# Mutational analysis of a nanobody designed against a streptococcal arsenical resistance repressor

The target is the arsenical resistance operon repressor of Streptococcus, a member of a family of DNA-binding regulators that control arsenic detoxification. The binder is a nanobody of 122 residues. All structures and binding outcomes described here are computed, and none has been measured.

Target sequence: MLDISSDLVVFKALADSNRLRILDYLKKGKSCACDLSDNLGIPQTALSYHMRILCQAKLVKSEQVGKWKHYQLNDNANEQLQSKIDKYFHSVNKLSSYQCKGV

Starting nanobody sequence: QVQLVESGGGSVQPGESLRLSCQASGRLSDFYVVAWYRQAPGKQRELVARILSGGSTKYGDSAWGRFTISRDNTRNTVYLQMTSLNVEDTAVYYCNGKMENEDYNKEPYDYWGRGTQVTVSS

Folding the sequences together gives this model.
């Protein structure tokens, strides 16, 4: 069964150049908000916005450590994302005929 | 309460086939992945095969070419068709399913069946 609105939350979260840059950076491991902001050149206000979107999509986990939030990739995100994408590309039956309604 | 129940285990001779079933008490489509694992005596549990909710599959090294994982959402069941069985396939086979946790900071919900014994002996 397709859950289009849940899937859309994830697909929309990926559809942004800064969020993709954040995900790529986090492949190195857990990082604090200041490190992300400095290394990616994303102001901390904009970073907070992007991280909220990534967390809500379950692509990133957050943790408060002292005065700073720390972020890391959700280790389960890849398989969960693959499962969501897979649902839209599964072919059921080769013999289903395509017919345009004519005159 | 979600439960996974394995069936289809038993004793067979080398070269024979078995089909294992894993039936979910809830909706099978709620699992983003379902997998078969096995554990032989004195060995660590190892992945045999896994299937995503959309049907994509992956196989462990020991299963490749001999085993087929499939799913039937209408019967809420995942199957493992095992062919060309040999003595090294003797193990308890476990069904595992994972569901997303709504709390993004928590691990997925992880469900295991009780296992079904497969014994291959001449």
């Amino acid at each position: 069964m397709l859950d289009i609105s849940s899937d859309l939350v994830v697909f929309k979260a990926l559809a942004d150049s800064n969020r993709l840059r954040i995900l790529d950076y986090l492949k190195k491991g857990k990082s604090c908000a200041c490190d992300l902001s400095d290394n990616l050149g994303i102001p901390q206000t904009a970073l907070s916005y992007h991280m909220r979107i990534l967390c809500q999509a379950k692509l990133v986990k957050s943790e408060q450590v002292g005065k700073w939030k720390h972020y890391q990739l959700n280790d389960n995100a890849n398989e969960q994302l693959q499962s969501k994408i897979d649902k839209y590309f599964h072919s059921v039956n080769k013999l289903s005929s395509y017919q345009c309604k004519g005159v | 309460q979600v439960q996974l129940v394995e069936s289809g285990g038993g004793s067979v001779q080398p070269g024979e086939s078995l089909r294992l079933s894993c039936q979910a008490s809830g909706r099978l489509s709620d699992f983003y992945v379902v997998a078969w694992y096995r554990q032989a005596p004195g060995k660590q549990r190892e992945l045999v095969a896994r299937i995503l909710s959309g049907g994509s599959t992956k196989y462990g090294d020991s299963a490749w070419g001999r085993f087929t994982i499939s799913r039937d959402n209408t019967r809420n069941t995942v199957y493992l068709q095992m062919t060309s069985l040999n003595v090294e396939d003797t193990a308890v086979y476990y069904c595992n399913g994972k569901m997303e946790n709504e709390d993004y900071n928590k691990e997925p919900y992880d469900y295991w069946g009780r296992g079904t014994q497969v014994t291959v002996s001449s």

The site on the target comprises a helical stretch from Asn76 to Lys87, the strand residues Lys61 and Ser62, and nearby loop residues including Lys58 and His90. The nanobody meets it with its three complementarity-determining regions, CDR1 to CDR3. Residues are numbered sequentially along each chain, not by an antibody convention. Every mutation is in the nanobody, and each trial is built on and compared with the incumbent, the best design up to that point.

## Arg50Gln/Asn105Asp

In the starting design, Arg50 of CDR2 forms a salt bridge with target Glu79, and Asn105 of CDR3 hydrogen-bonds to the backbone of target Ser62. There is reason to expect that Arg50Gln/Asn105Asp makes binding much weaker. The variant cannot be placed reliably on the target. Glutamine lacks the charge for the salt bridge and aspartate lacks the amide hydrogen-bond donor, so either mutation could be responsible.

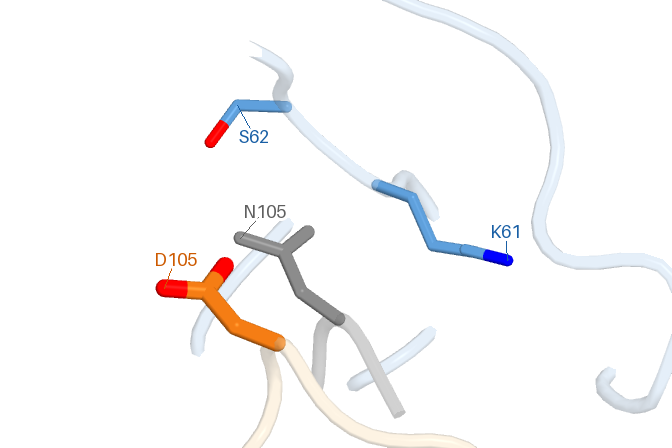
Asn105Asp beside target Lys61 and Ser62, with the old side chain in gray, the new one in orange and target residues in blue. Each close-up shows one of several predicted models, with close polar atoms joined by dashes; the text counts only contacts that most of the models share.

## Glu100Val

Glu100 of CDR3 forms salt bridges with target Lys58 and Lys84 and rests against Gln80. Carrying Glu100Val, the nanobody is predicted to fall far short of the incumbent. No dependable model of the complex emerges. Valine is short and nonpolar, and it probably leaves the lysines without the counter-charge that draws them to the loop.

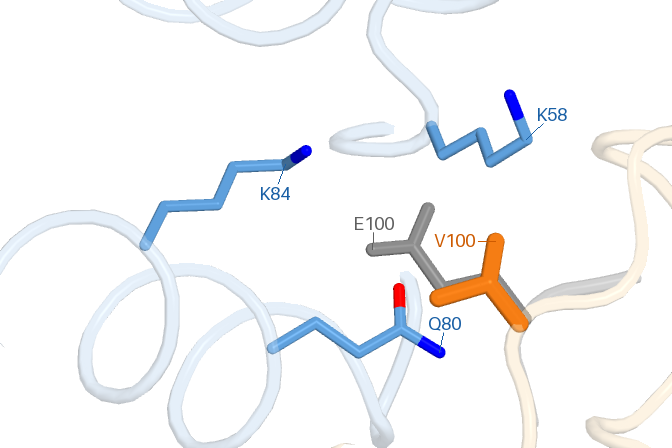
Glu100Val with target Lys58, Gln80 and Lys84.

## Ser56Tyr

Ser56 of CDR2 hydrogen-bonds to target Asp86 through both its backbone and its side chain. The modelled effect of Ser56Tyr is to reduce binding. The backbone bond survives, but the side-chain bond does not. Tyrosine also has a hydroxyl, but presumably holds it too far from the main chain to reach the same carboxylate.

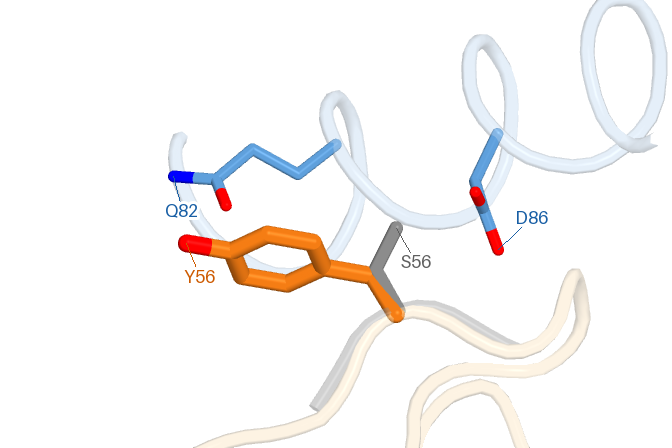
Ser56Tyr with target Gln82 and Asp86.

## Gly55Ser

Gly55 of CDR2 makes a backbone hydrogen bond to target Asp86. The Gly55Ser variant looks, in the prediction, like a better binder and becomes the incumbent. Ser55 keeps the bond and also lies against target His90, while the nanobody's Ser53 gains a backbone hydrogen bond to target Ser83 and contact with Lys87. A small side chain here may help seat the whole loop along the helix.

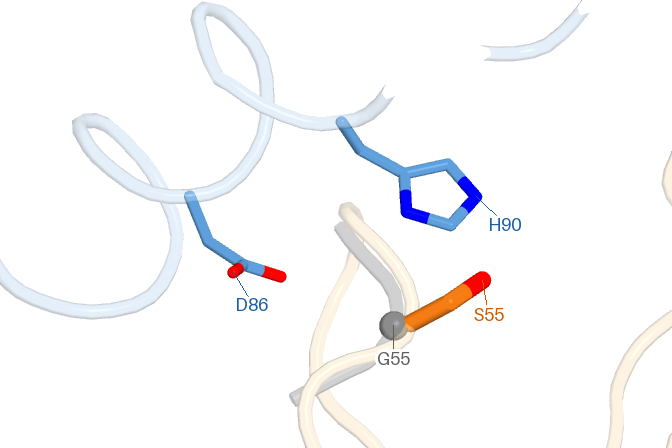
Gly55Ser with target Asp86 and His90.

## Tyr32Trp/Asn101Tyr

Tyr32 of CDR1 lies against target Glu79 and Gln80, with its backbone bonded to Ser83, while the backbone of Asn101 in CDR3 bonds to target Lys58. When the nanobody is modified through Tyr32Trp/Asn101Tyr, its predicted affinity falls sharply. The binding orientation becomes uncertain. Both replacements are bulkier and could crowd a close backbone approach, but their effects cannot be separated.

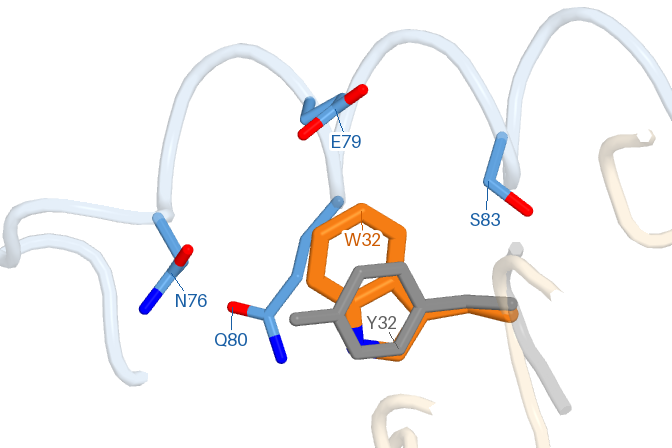
Tyr32Trp with target Asn76, Glu79, Gln80 and Ser83.

## Ser55Gly/Asn105Leu

Ser55 contacts target Asp86 and His90, and Asn105 bonds to the backbone of target Ser62. The Ser55Gly/Asn105Leu variant is expected to lose much of its affinity. Gly55 only grazes Asp86, and Leu105 only grazes Ser62. The contacts that the nanobody's Ser53 had gained disappear, as does a hydrogen bond from its Tyr104 to target Ser62. The reversion undoes a known predicted gain, and leucine, unable to hydrogen-bond through its side chain, probably adds to the cost.

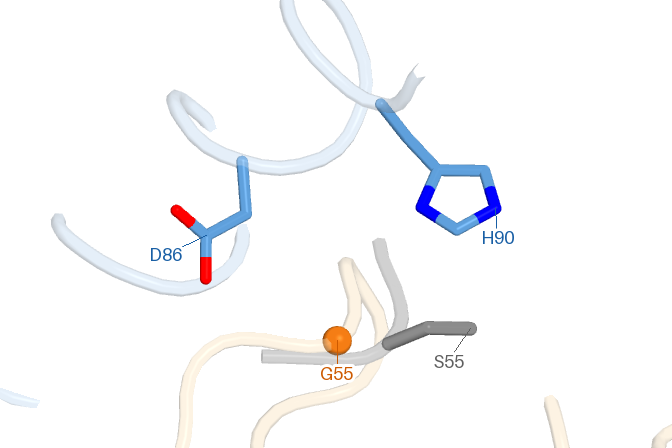
Ser55Gly with target Asp86 and His90.

## Glu100Gln

Glu100, which pairs with target Lys58 and Lys84 and touches Gln80, is here exchanged for its neutral amide. There is reason to expect far weaker binding from Glu100Gln. Gln100 still rests against Gln80 and now hydrogen-bonds to it, but the salt bridges are gone. Because glutamine nearly preserves the shape of glutamate, this result and the valine result together point to negative charge as the property that matters.

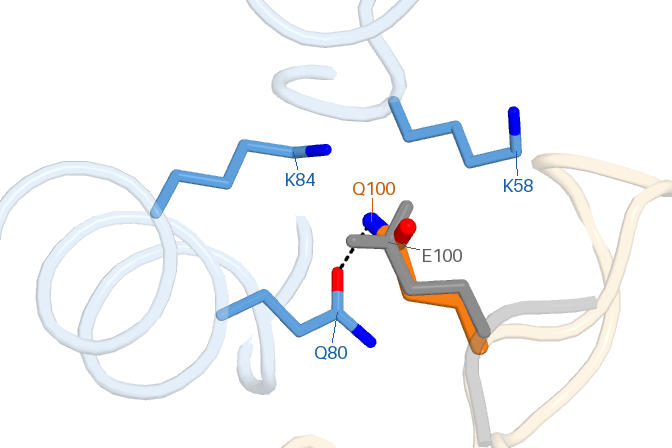
Glu100Gln with target Lys58, Gln80 and Lys84.

## Ser55Arg/Glu102Met

Ser55 bonds through its backbone to target Asp86 and touches His90, whereas Glu102 of CDR3 has only marginal contact with target Lys58. With Ser55Arg/Glu102Met, the nanobody is computed to underperform the incumbent by a wide margin. The new residues make the same contacts as the old ones, so the contacts do not explain the loss. Both mutations make the nanobody more positive, which might be unfavorable near the target's lysines.

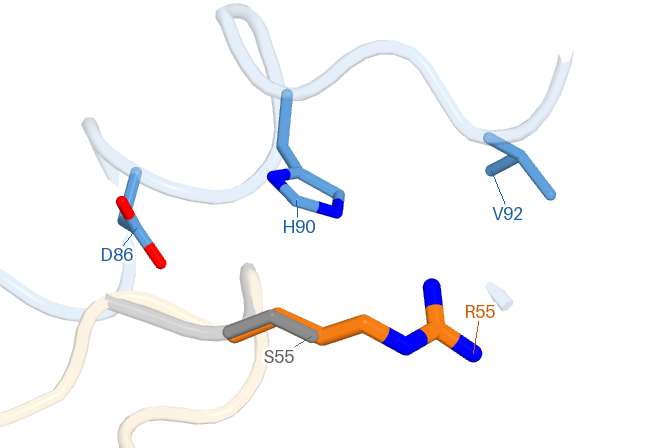
Ser55Arg with target Asp86, His90 and Val92.

## Gly54Ile

Gly54 of CDR2 makes backbone hydrogen bonds to target Asp86 and His90. What Gly54Ile does to predicted binding is reduce it. Ile54 presses against both residues but keeps only the bond to Asp86. Nanobody Ser53 and Ser55 gain hydrogen bonds, yet Val33 loses target Glu79, Ser53 loses Lys87, and the Ser56 side chain releases Asp86. The added bulk seems to be accommodated by shifting the nanobody, at the expense of established contacts.

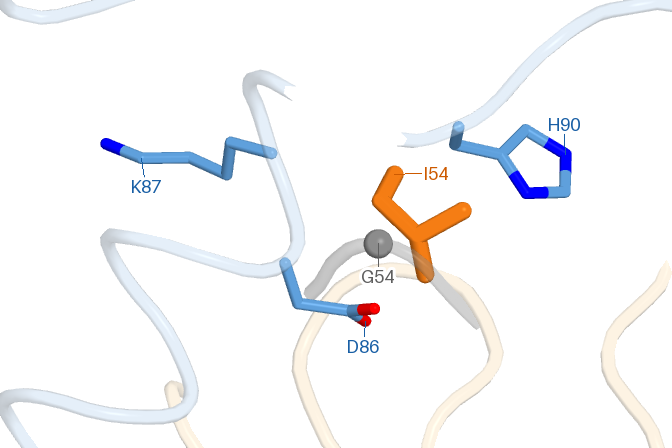
Gly54Ile with target Asp86, Lys87 and His90.

## Glu107Ser

Glu107 of CDR3 forms a salt bridge with target Lys61 and a hydrogen bond with Asn76. The Glu107Ser variant looks like a worse binder than the incumbent in the model. Ser107 makes no persistent contact with the target, and although the nanobody's Tyr104 settles against Lys61, this does not compensate. Serine probably lacks both the reach and the charge needed here.

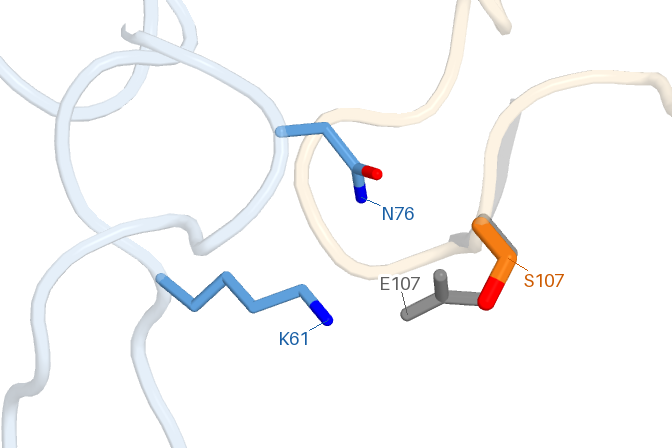
Glu107Ser with target Lys61 and Asn76.

## Ser55Gly/Lys106Asp

Ser55 engages target Asp86 and His90, while Lys106 of CDR3 only brushes target Lys61. Once Ser55Gly/Lys106Asp is introduced, the computed affinity falls. Gly55 keeps its bond to Asp86 but leaves His90. Nanobody Ser53 again loses its backbone bond to target Ser83 and its contact with Lys87, though Leu52 gains contact with Asp86. Asp106 forms no salt bridge with Lys61. The reversion could account for the decline, leaving the effect of the charge reversal unresolved.

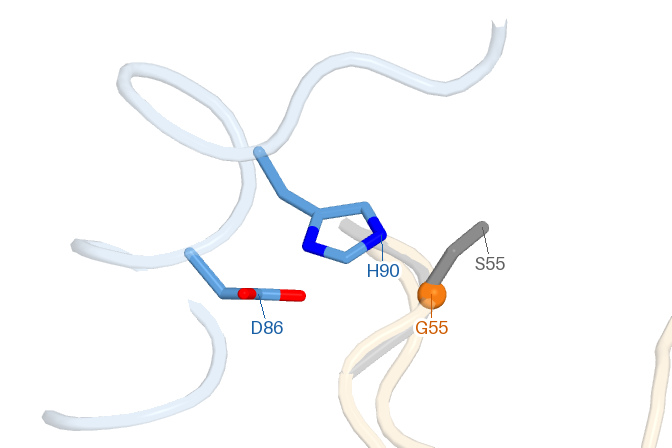
Ser55Gly with target Asp86 and His90.

## Asn105Tyr

Asn105, which bonds to the backbone of target Ser62, is now mutated alone. The Asn105Tyr variant is predicted to lose a great deal of affinity. Tyr105 scarcely meets Ser62, and the neighboring Tyr104 loses its own bond to that residue, as it did alongside Leu105. A new bond from nanobody Ser53 to the backbone of target Ser83 does not offset this. The compact amide of asparagine appears to hold this part of CDR3 against the strand.

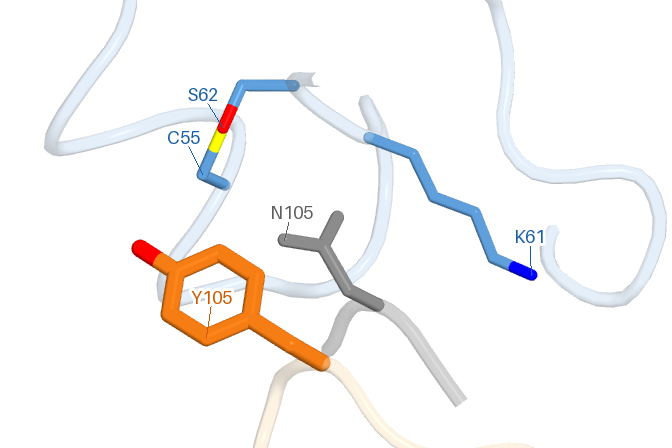
Asn105Tyr with target Cys55, Lys61 and Ser62.

## Leu52Ala

Leu52 of CDR2 lies against target Gln82 and Ser83. There is reason to expect that Leu52Ala weakens binding greatly. The prediction no longer settles on a credible complex. Shortening leucine to a methyl group probably leaves a gap against the helix, which suggests that even this polar surface needs some nonpolar packing.

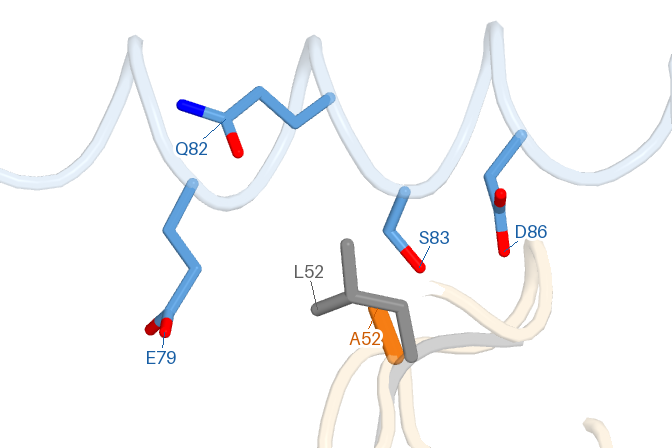
Leu52Ala laid onto the earlier design's pose, with target Glu79, Gln82, Ser83 and Asp86.

## Tyr104Phe

Tyr104 of CDR3 rests on target Cys55 and Lys58 and hydrogen-bonds to Ser62. The nanobody carrying Tyr104Phe is predicted to underperform the incumbent. Phe104 preserves the packing but cannot bond to Ser62, while nanobody Ser53 gains a bond to the backbone of target Ser83. When a ring occupies this position, its hydroxyl evidently contributes, probably by satisfying the polar group beside it.

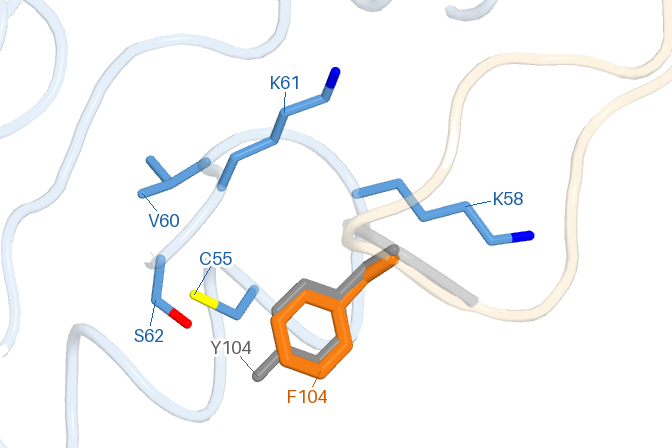
Tyr104Phe with target Cys55, Lys58, Val60, Lys61 and Ser62.

## Ser53Leu/Tyr104Gly

Ser53 of CDR2 bonds to target Ser83 through backbone and side chain and touches Lys87, while Tyr104 engages target Cys55, Lys58 and Ser62. The computed effect of Ser53Leu/Tyr104Gly is to improve binding, and both mutations pass into the new incumbent.

Leu53 keeps the backbone bond and lies against Ser83 and Lys87, whereas Gly104 only skims target Lys58, Lys61 and Asn74. Nanobody Tyr32 gains a hydrogen bond to target Gln80 and Leu52 gains contact with Asp86, although Ser55 leaves His90. Leucine may suit the aliphatic stem of Lys87, and glycine may let CDR3 relax, but neither can be credited separately. The ring at 104 is dispensable, at least in this combination.

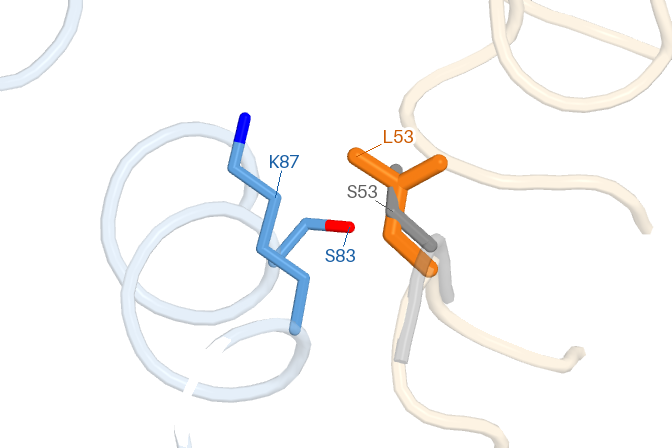
Ser53Leu with target Ser83 and Lys87.

## Gly54His

In the new incumbent, Gly54 still bonds through its backbone to target Asp86 and His90. The Gly54His variant looks like a much worse binder in the prediction. His54 contacts both residues but loses the bond to His90. Although nanobody Ser55 gains a bond to Asp86, packing is lost between Val33 and target Glu79, Leu52 and Asp86, and Leu53 and Ser83. As with isoleucine, a bulky side chain appears to displace the loop.

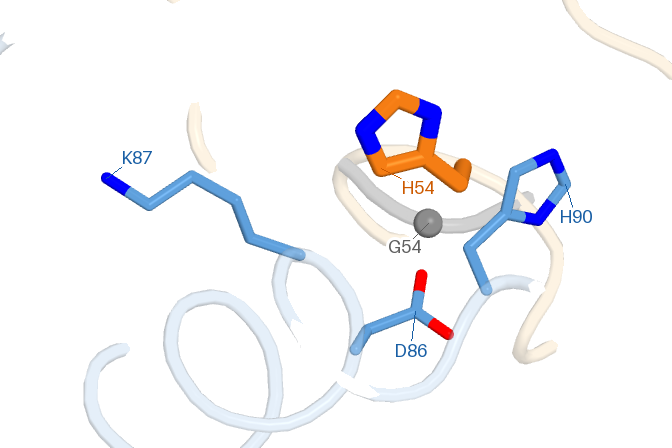
Gly54His with target Asp86, Lys87 and His90.

## Ser55Gly/Gly104Tyr

Ser55 now contributes only its backbone bond to target Asp86, and Gly104 has slight contact with target Lys58, Lys61 and Asn74. With both reverted through Ser55Gly/Gly104Tyr, the modelled affinity falls. Gly55 keeps the backbone bond, and Tyr104 recovers its contacts with target Cys55, Lys58 and Ser62, so the contacts do not explain the decline. Leu53 alone is not enough to match the incumbent, but the trial cannot apportion the loss between the reversions.

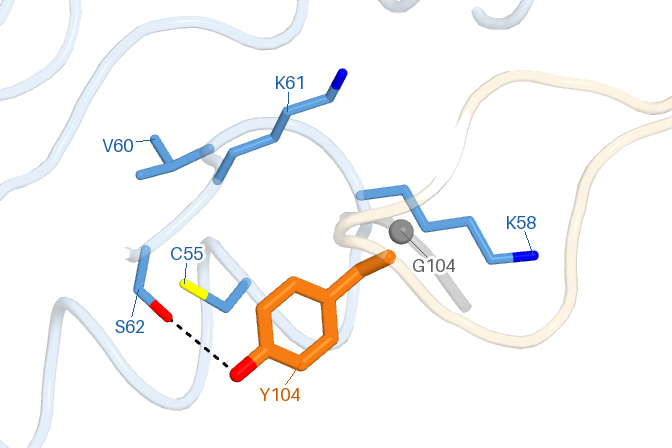
Gly104Tyr with target Cys55, Lys58, Val60, Lys61 and Ser62.

## Tyr32Gln/Ser56Lys

Tyr32 lies against target Glu79 and Gln80 and bonds to Gln80 and Ser83, while Ser56 bonds to target Asp86. The Tyr32Gln/Ser56Lys variant is expected to lose affinity heavily. It has no well-defined position on the target. Glutamine gives up the aromatic surface, and lysine, despite its complementary charge, may be too long to replace serine at Asp86. Either could drive the loss.

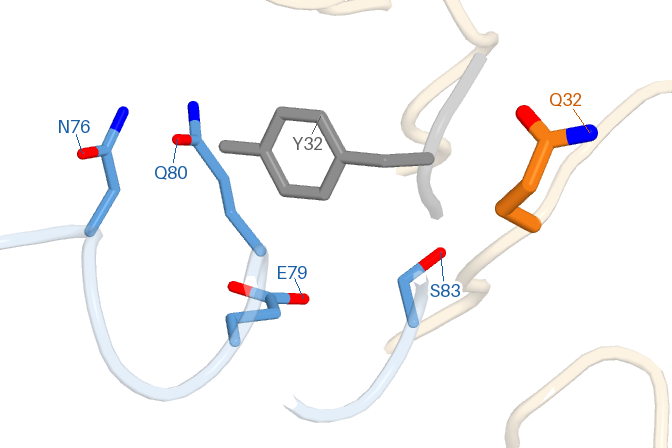
Tyr32Gln with target Asn76, Glu79, Gln80 and Ser83.

## The final design and the preferences of the site

The best design carries Ser53Leu/Gly55Ser/Tyr104Gly. It is predicted to bind better than the starting nanobody, and its interface is modelled with moderate confidence.

Final nanobody sequence: QVQLVESGGGSVQPGESLRLSCQASGRLSDFYVVAWYRQAPGKQRELVARILLGSSTKYGDSAWGRFTISRDNTRNTVYLQMTSLNVEDTAVYYCNGKMENEDGNKEPYDYWGRGTQVTVSS

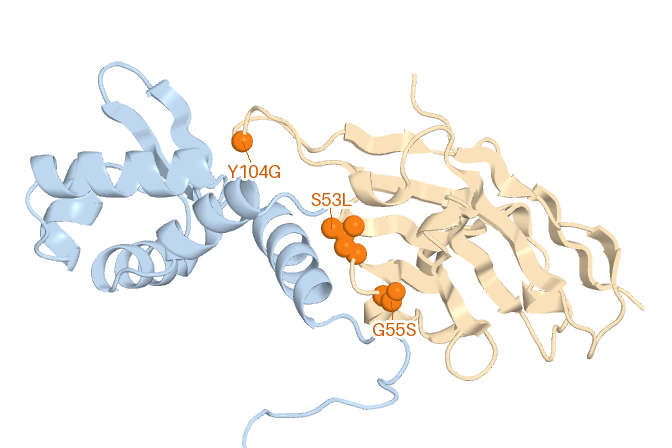
The final complex, with the target in pale blue, the nanobody in pale orange and the side chains that differ from the start as orange spheres.

In CDR3, the predictions favor acidic side chains facing the target's lysines: Glu100 for Lys58 and Lys84, and Glu107 for Lys61. They also favor the small amide of Asn105 against the backbone of target Ser62. Position 104 can be glycine when accompanied by Leu53, but tyrosine is preferred to phenylalanine if a ring is kept.

Along the target helix, the predictions favor nonpolar packing from Leu52 and a compact Gly54, Ser55 and Ser56 segment whose backbone bonds to target Asp86. Leu53 fits against target Ser83 and Lys87, though it was introduced only with Gly104. Tyr32 and Arg50, which meet target Glu79, are reasonable to retain, although each was changed only in double mutants.

The changes they disfavor are neutralizing position 100, shortening 52 or 107, and placing bulky side chains at 54, 56 or 105. A new contact at the mutated residue is a poor guide to predicted binding when it costs a salt bridge or disturbs the contacts of its neighbors.